Side-chain replacements in a nanobody modelled against a Caulobacter iron chaperone

The target is an iron chaperone from an unclassified Caulobacter, possibly a single domain of the full protein. Its site combines the N-terminal segment, several loops and strands, and adjoining helical residues. All structures and outcomes below reflect how a predictive model sees the interface, and none comes from an experiment.

Target sequence: MVQSTAASVDDFLREVDLERRPALDRLRSLCRETFGADSELMAFGMPAYGDPKAPWIAFNSQKQHIALYAGQGAIERFGDRLGAASCGKGCIRWRRPDRMDFDVIADILADVKARKASGCA

Starting nanobody sequence: EVQLQASGGGLVQAGGSLRLSCAASRSIFSDSISGWYRQAPGKQRELVASIDSDGDTNYPDSVKGRFAISRDNAENTVYLQMNSLKPEDTAVYYCNTLTENMEQFWGQGTQVTVSS

Here is the predicted structure of the unmutated complex.
Amino acid sequence: MVQSTAASVDDFLREVDLERRPALDRLRSLCRETFGADSELMAFGMPAYGDPKAPWIAFNSQKQHIALYAGQGAIERFGDRLGAASCGKGCIRWRRPDRMDFDVIADILADVKARKASGCA
Amino acid sequence: EVQLQASGGGLVQAGGSLRLSCAASRSIFSDSISGWYRQAPGKQRELVASIDSDGDTNYPDSVKGRFAISRDNAENTVYLQMNSLKPEDTAVYYCNTLTENMEQFWGQGTQVTVSS
Repeated sequence: MVQSTAASVDDFLREVDLERRPALDRLRSLCRETFGADSELMAFGMPAYGDPKAPWIAFNSQKQHIALYAGQGAIERFGDRLGAASCGKGCIRWRRPDRMDFDVIADILADVKARKASGCA
Repeated sequence: EVQLQASGGGLVQAGGSLRLSCAASRSIFSDSISGWYRQAPGKQRELVASIDSDGDTNYPDSVKGRFAISRDNAENTVYLQMNSLKPEDTAVYYCNTLTENMEQFWGQGTQVTVSS
């Protein structure tokens, strides 16, 4: 759902399809572990992490896919490890939750954190 | 730099319609999440419509069935069609877009006033 009206990430996850919820829960856990639970908020209608005024990461459950908004740099650096995913200019999309490679996702999140903390994007 | 220009507001009687436009200074909407927000005096800004790059839309219950967001990529414009307007729809309306690189752009507000 694009730009959910949910007030919290907990409420957002109650809205998503049950078949996607385990993968989205795991994605949430990785984001919280990487960026800190205190950085978690709803922004742009999506769970978001990093800076509350300019989040570094967001994810969503959209009609046809799970989307991770990680930025163009992450796509360029990790594109060869994202086999089954469909990549846009700054968004990684999976039609099937079972094709999400959470080791690659964890590496992407760590890379985004490291670059945003240094001021490199 | 992207600039968004929101327009189409005005004074309208309850039950009437208005169409808001949000024009971008360059091609941005095809790869973005775009939305319309409104803010009434003394209230927080709230989302009233959104559209993603695939054309999927979302609306809060307060406007669902009355408002429709659309996008024309060739004209670099996002629209909000507002029908069956009520006095409680009176607010300043803002358009917003979010790129896949998490860059956010806001338009200037346009006033919508619905008289009873």

Residues are numbered sequentially along each chain, without an antibody numbering scheme. Initially, the binder's CDR1 meets target Q3, M46, Y69 and K89, while CDR2 lies along target V2, Q3 and K63. In CDR3, binder E100 forms a salt bridge with target R93, and binder M102 rests against target F44, P55, I57, A58 and Y69. Each mutant is made from, and compared with, the working design, meaning the best so far. All replacements are in the binder.

1. The first mutant combines I to P at position 33, S to P at position 53 and D to E at position 56, and the modelled interaction gets stronger. The binder shifts away from the target's N-terminus. In CDR1, P33 exchanges target Q3 for F44 while keeping M46 and Y69. In CDR2, P53 reaches target Y69, and E56 stays against target K63. Proline rings suit aromatic surfaces and stiffen loops, which may help, although no replacement is isolated here. All three enter the working design.

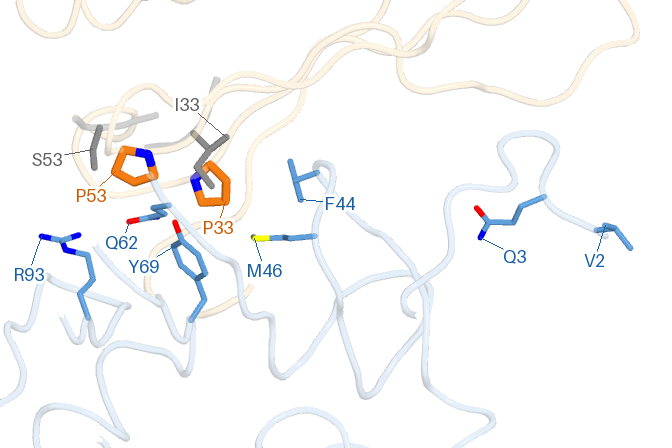
Positions 33 (I to P) and 53 (S to P) near target F44, M46 and Y69, with old side chains gray, new ones orange and target residues blue. The close-ups each come from a single predicted structure, whose polar contacts are dashed; some don't hold up in repeat predictions, and the text doesn't count them.

2. With P to T at position 53 and E to S at position 100, the mutant underperforms in silico. Binder S100 keeps a backbone hydrogen bond with target Q72 and adds a side-chain one. Binder T53, however, leaves target Y69 and only grazes R93. The lost ring contact is a plausible cost, but the two effects cannot be separated.

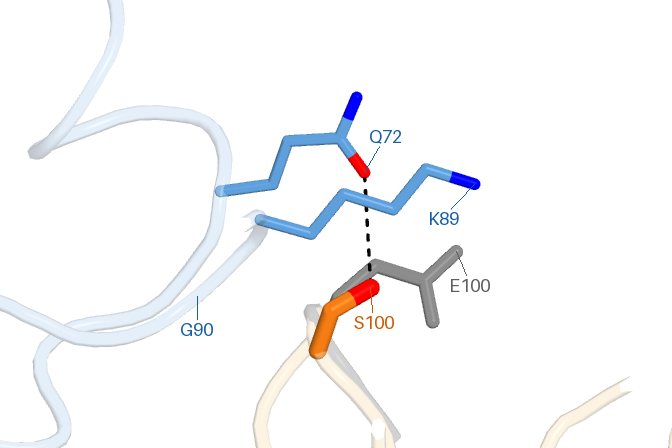
E to S at position 100, with target Q72, K89 and G90.

3. Alone, P to V at position 53 is expected to reduce affinity sharply. Valine also loses target Y69, the binder moves toward target Q3, and binder P33 parts from target F44 and M46. Since valine is nonpolar too, proline probably contributes through its ring shape or its restraint of the backbone. P53 stays.

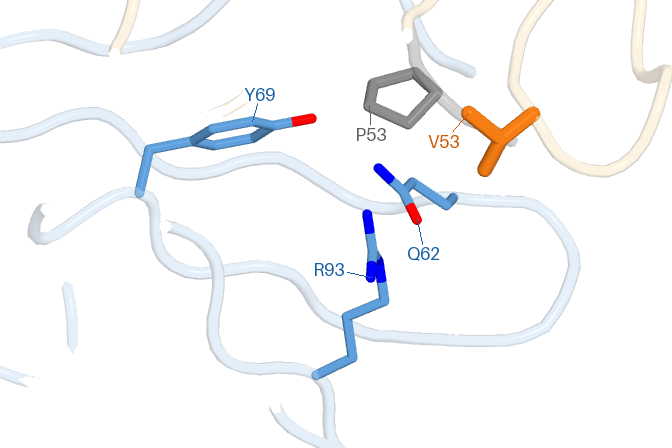
P to V at position 53, with target Q62, Y69 and R93.

4. The next mutant carries D to F at position 31, G to S at position 35 and E to S at position 100, and its modelled interaction is much weaker. No reliable binding geometry emerges. Phenylalanine removes a negative charge beside target K89, and serine adds bulk near target F44, but neither can be singled out.

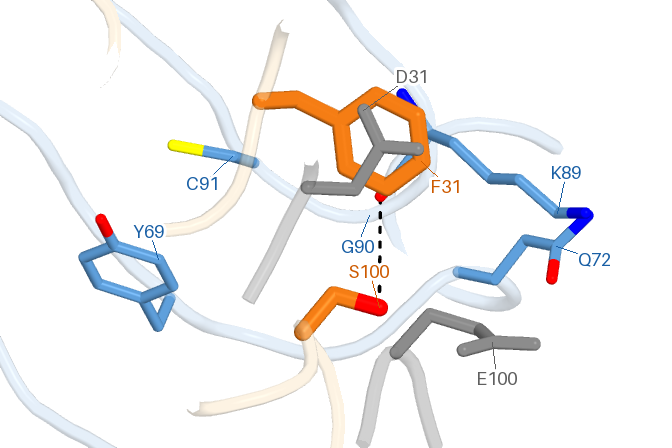
E to S at position 100 and D to F at position 31, with target Y69, Q72 and K89.

5. Pairing D to Q at position 31 with E to D at position 56 greatly reduces expected affinity. Binder D56 actually gains contact with target Q62 and a hydrogen bond to the K63 backbone. The neutral Q31 hardly reaches target K89, however, and binder L98 loses target P55. This mutant and the previous one suggest, without proving it, that an acid is useful beside that lysine.

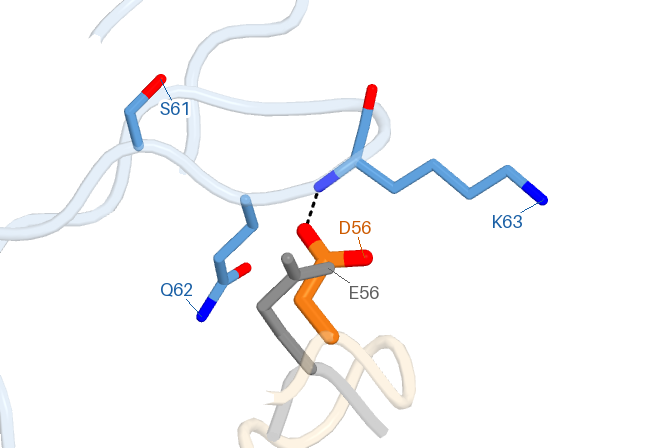
E to D at position 56, with target S61, Q62 and K63.

6. Replacing P with A at position 33 and D with W at position 52 makes the mutant underperform badly in silico. The model cannot place it with confidence. Alanine offers less surface to target F44, M46 and Y69, while tryptophan puts a large ring where aspartate hydrogen-bonded to target N60 and Q62. Either could be responsible.

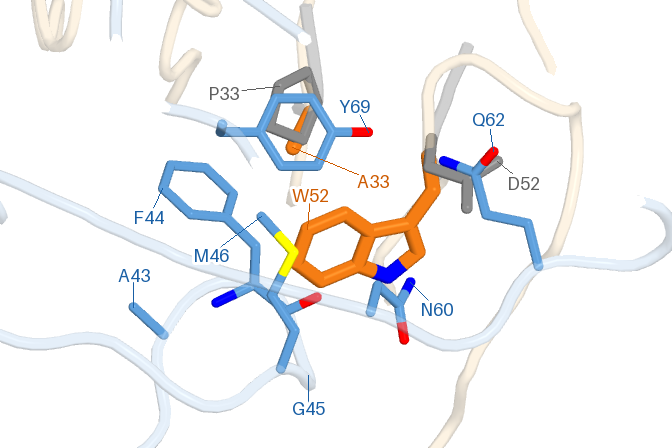
D to W at position 52 and P to A at position 33, laid onto the working design's pose near target F44, M46, N60, Q62 and Y69.

7. Under S to T at position 34, E to L at position 100 and N to R at position 101, the modelled interaction weakens. Binder L100 preserves the contacts with target Q72 and K89, and binder R101 merely brushes target K116. The clearer losses lie elsewhere, as binder P33 and S50 both leave target F44. The branched T34 may disturb its neighbours, though this is not tested separately.

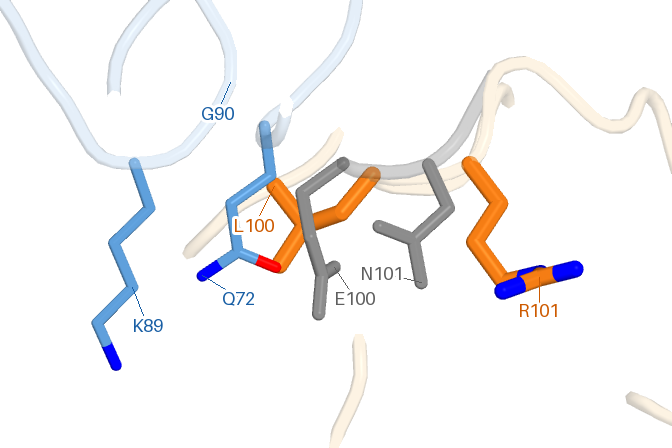
E to L at position 100 and N to R at position 101, with target Q72, K89 and G90.

8. A mutant with D to L at position 52, G to D at position 55 and M to F at position 102 is expected to lose much affinity. Its placement is uncertain. Binder M102 had fitted among target W56, I57, Y69, A70 and G71, where a rigid ring may be harder to accommodate. The loss of polar bonds at position 52, or of glycine's flexibility in CDR2, could also matter.

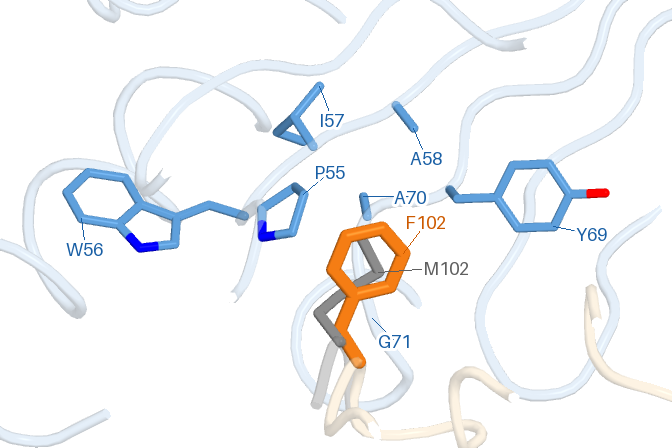
M to F at position 102, with target W56, I57, Y69, A70 and G71.

9. Two CDR3 replacements, T to A at position 97 and N to S at position 101, leave the modelled interaction far weaker. No dependable complex is predicted. Both original residues make only marginal contact with the target, so the contacts do not explain this result; they may instead support the loop's shape.

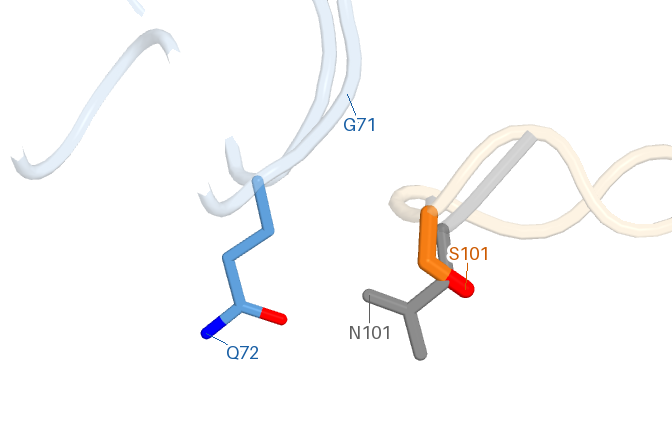
N to S at position 101, with target G71 and Q72.

10. With I to F at position 51 and E to T at position 100, the mutant outperforms the working design in silico. Binder T100 keeps the backbone bond to target Q72, adds a side-chain bond and lies against target K89 and G90. Binder F51 scarcely meets target V2. The pose shifts, bringing framework residues Y37 and L47 to target Q3 and taking binder S50 off target F44. A compact polar residue may suit position 100, but serine made the same bonds in mutant 2, and F51 could act indirectly. Both replacements are carried forward.

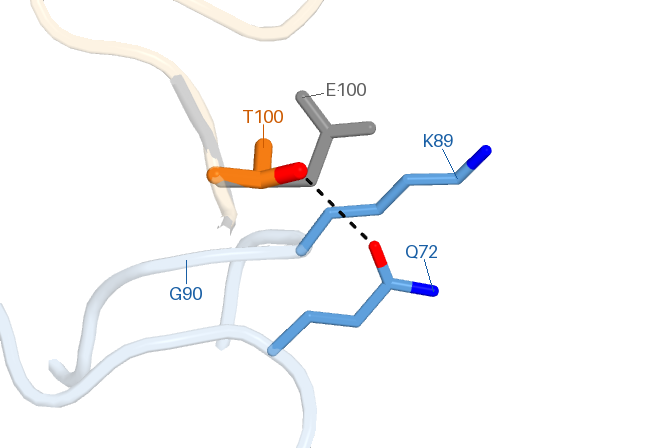
E to T at position 100, with target Q72, K89 and G90.

11. Combining S to N at position 34 with S to Y at position 50 is expected to reduce affinity substantially. Binder Y50 still touches target Q3, but the hydrogen bonds to Q3 from the backbone of binder position 34 and from binder Y37 disappear. Larger side chains may crowd this part of the interface.

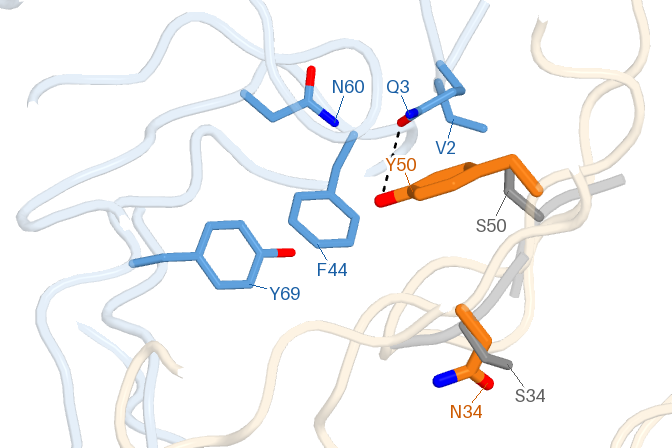
S to Y at position 50 and S to N at position 34, with target V2, Q3 and F44.

12. On its own, D to F at position 52 strengthens the modelled interaction. The aspartate's hydrogen bond to target Y69 and salt bridge with target R93 give way to a ring lying against target M46 and Q62. The binder shifts again, with its Y37 and L47 moving from target Q3 to F44, and its S50 regaining a bond to the F44 backbone. Nonpolar contact and the new pose apparently outweigh the lost polar bonds. Tryptophan and leucine appeared here only alongside other replacements and in an earlier design, so they establish no general rule. F52 joins the working design.

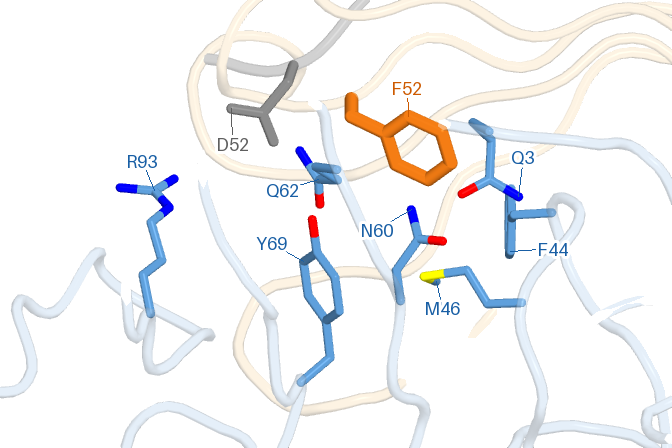
D to F at position 52, with target F44, M46, Q62, Y69 and R93.

13. Together, S to P at position 34, G to Q at position 35 and N to Q at position 58 cause a large fall in expected affinity. The model finds no convincing arrangement. Binder positions 34 and 35 sit close to target F44, where a constrained backbone or added bulk may fit poorly. Binder N58 had rested against target T5, and its replacement could contribute as well.

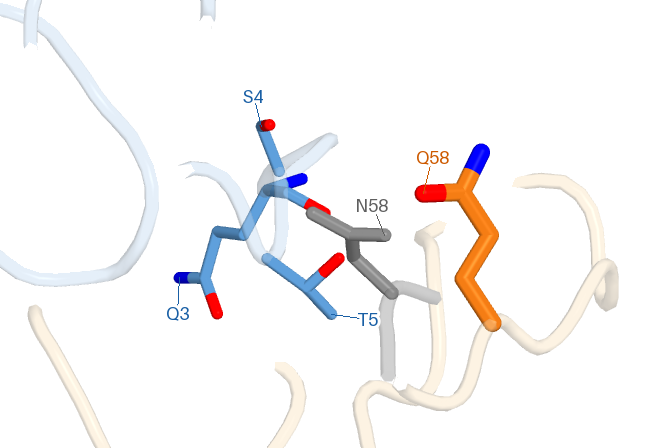
N to Q at position 58, with target Q3, S4 and T5.

14. Changing T to P at position 100 leaves the modelled interaction essentially unchanged. Proline gives up the side-chain bond to target Q72 and the contact with target G90, yet retains the backbone bond to Q72 and contact with K89. The hydroxyl therefore seems dispensable. The working design keeps T100.

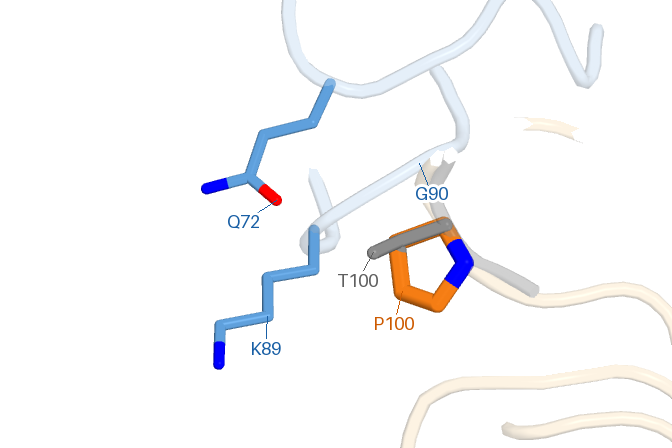
T to P at position 100, with target Q72, K89 and G90.

15. The mutant bearing S to F at position 34 and D to S at position 54 underperforms in silico. Binder F34 gains no appreciable contact. Binder S54 still hydrogen-bonds to target Q62 but loses H65, and binder P53 separates from target Y69. That separation recalls mutants 2 and 3, although either replacement could cause it.

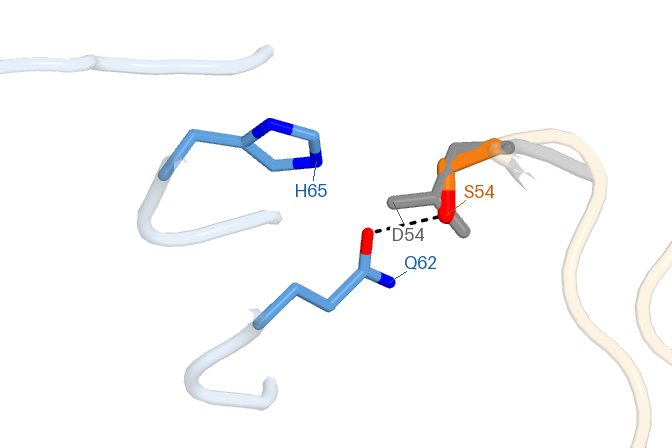
D to S at position 54, with target Q62 and H65.

16. Expected affinity holds about level with Y to N at position 59. The backbone hydrogen bond from this binder position to target T5 is no longer maintained, suggesting that it contributes little. Y59 is retained.

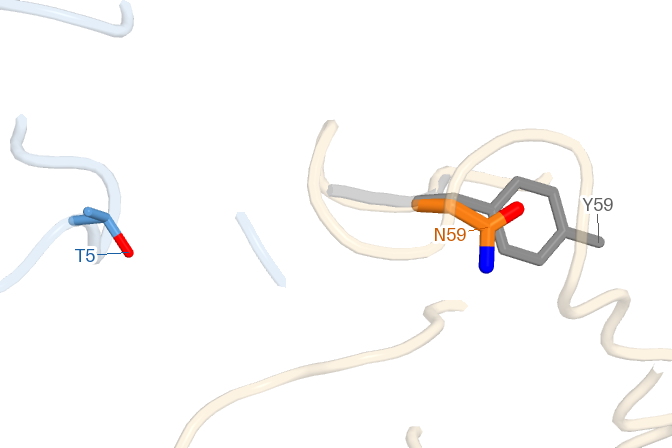
Y to N at position 59, with target T5.

17. When N to Y at position 96, M to N at position 102 and Q to L at position 104 are combined, the modelled interaction becomes much weaker. Binder Y96 and L104 both touch target F44, but L104 cannot keep glutamine's bond to the target K53 backbone. Binder N102 trades methionine's broad packing for hydrogen bonds to the backbone of target W56 and Y69. Binder P33 and P53 also lose target F44 and Y69, respectively. A short amide probably fills this largely nonpolar patch poorly, though it is not tested alone.

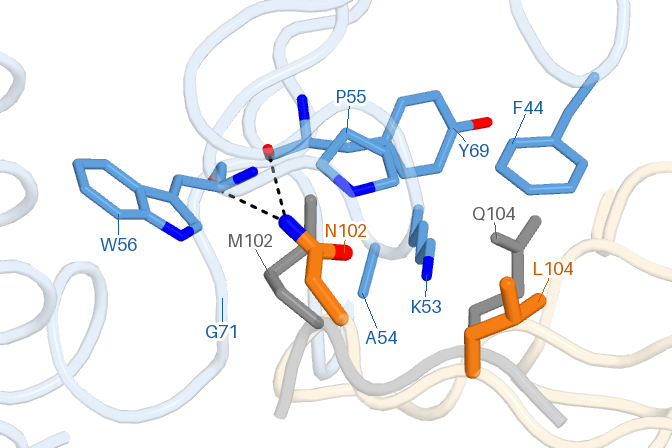
M to N at position 102 and Q to L at position 104, with target F44, K53, A54, W56 and Y69.

The best design overall is mutant 12, which carries P33, F51, F52, P53, E56 and T100. It far outperforms the starting nanobody in silico, and its interface is predicted with confidence.

Final nanobody sequence: EVQLQASGGGLVQAGGSLRLSCAASRSIFSDSPSGWYRQAPGKQRELVASFFPDGETNYPDSVKGRFAISRDNAENTVYLQMNSLKPEDTAVYYCNTLTTNMEQFWGQGTQVTVSS

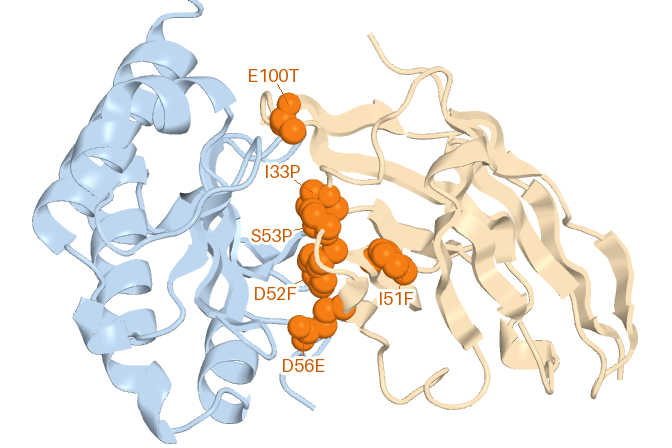
The final complex, with the target pale blue, the binder pale orange and side chains that differ from the start shown as orange spheres.

The predictions favor a binder that covers target F44, M46 and Y69 with close-fitting nonpolar side chains. The best-supported choices, each tested by a single replacement, are phenylalanine at position 52 against target M46 and Q62, and proline at position 53 against target Y69. Binder P33, L47 and L98 surround target F44, while binder Y37 and S50 bond to its backbone. Evidence from combined replacements also favors flexible methionine at position 102, beside target W56, I57 and Y69.

Around this core, the predictions lean toward acids at position 31, facing target K89, and at position 54, facing target Q62 and H65. Position 100 accepts threonine or proline, both keeping the backbone bond to target Q72, and position 59 tolerates asparagine. Valine at position 53 is the clearest thing to avoid. Larger residues at positions 34, 35 and 50, and replacements of M102 or N101, also warrant caution, although each appears only in combination. Added hydrogen bonds do not by themselves improve predicted affinity, particularly when packing against target F44 and Y69 is lost.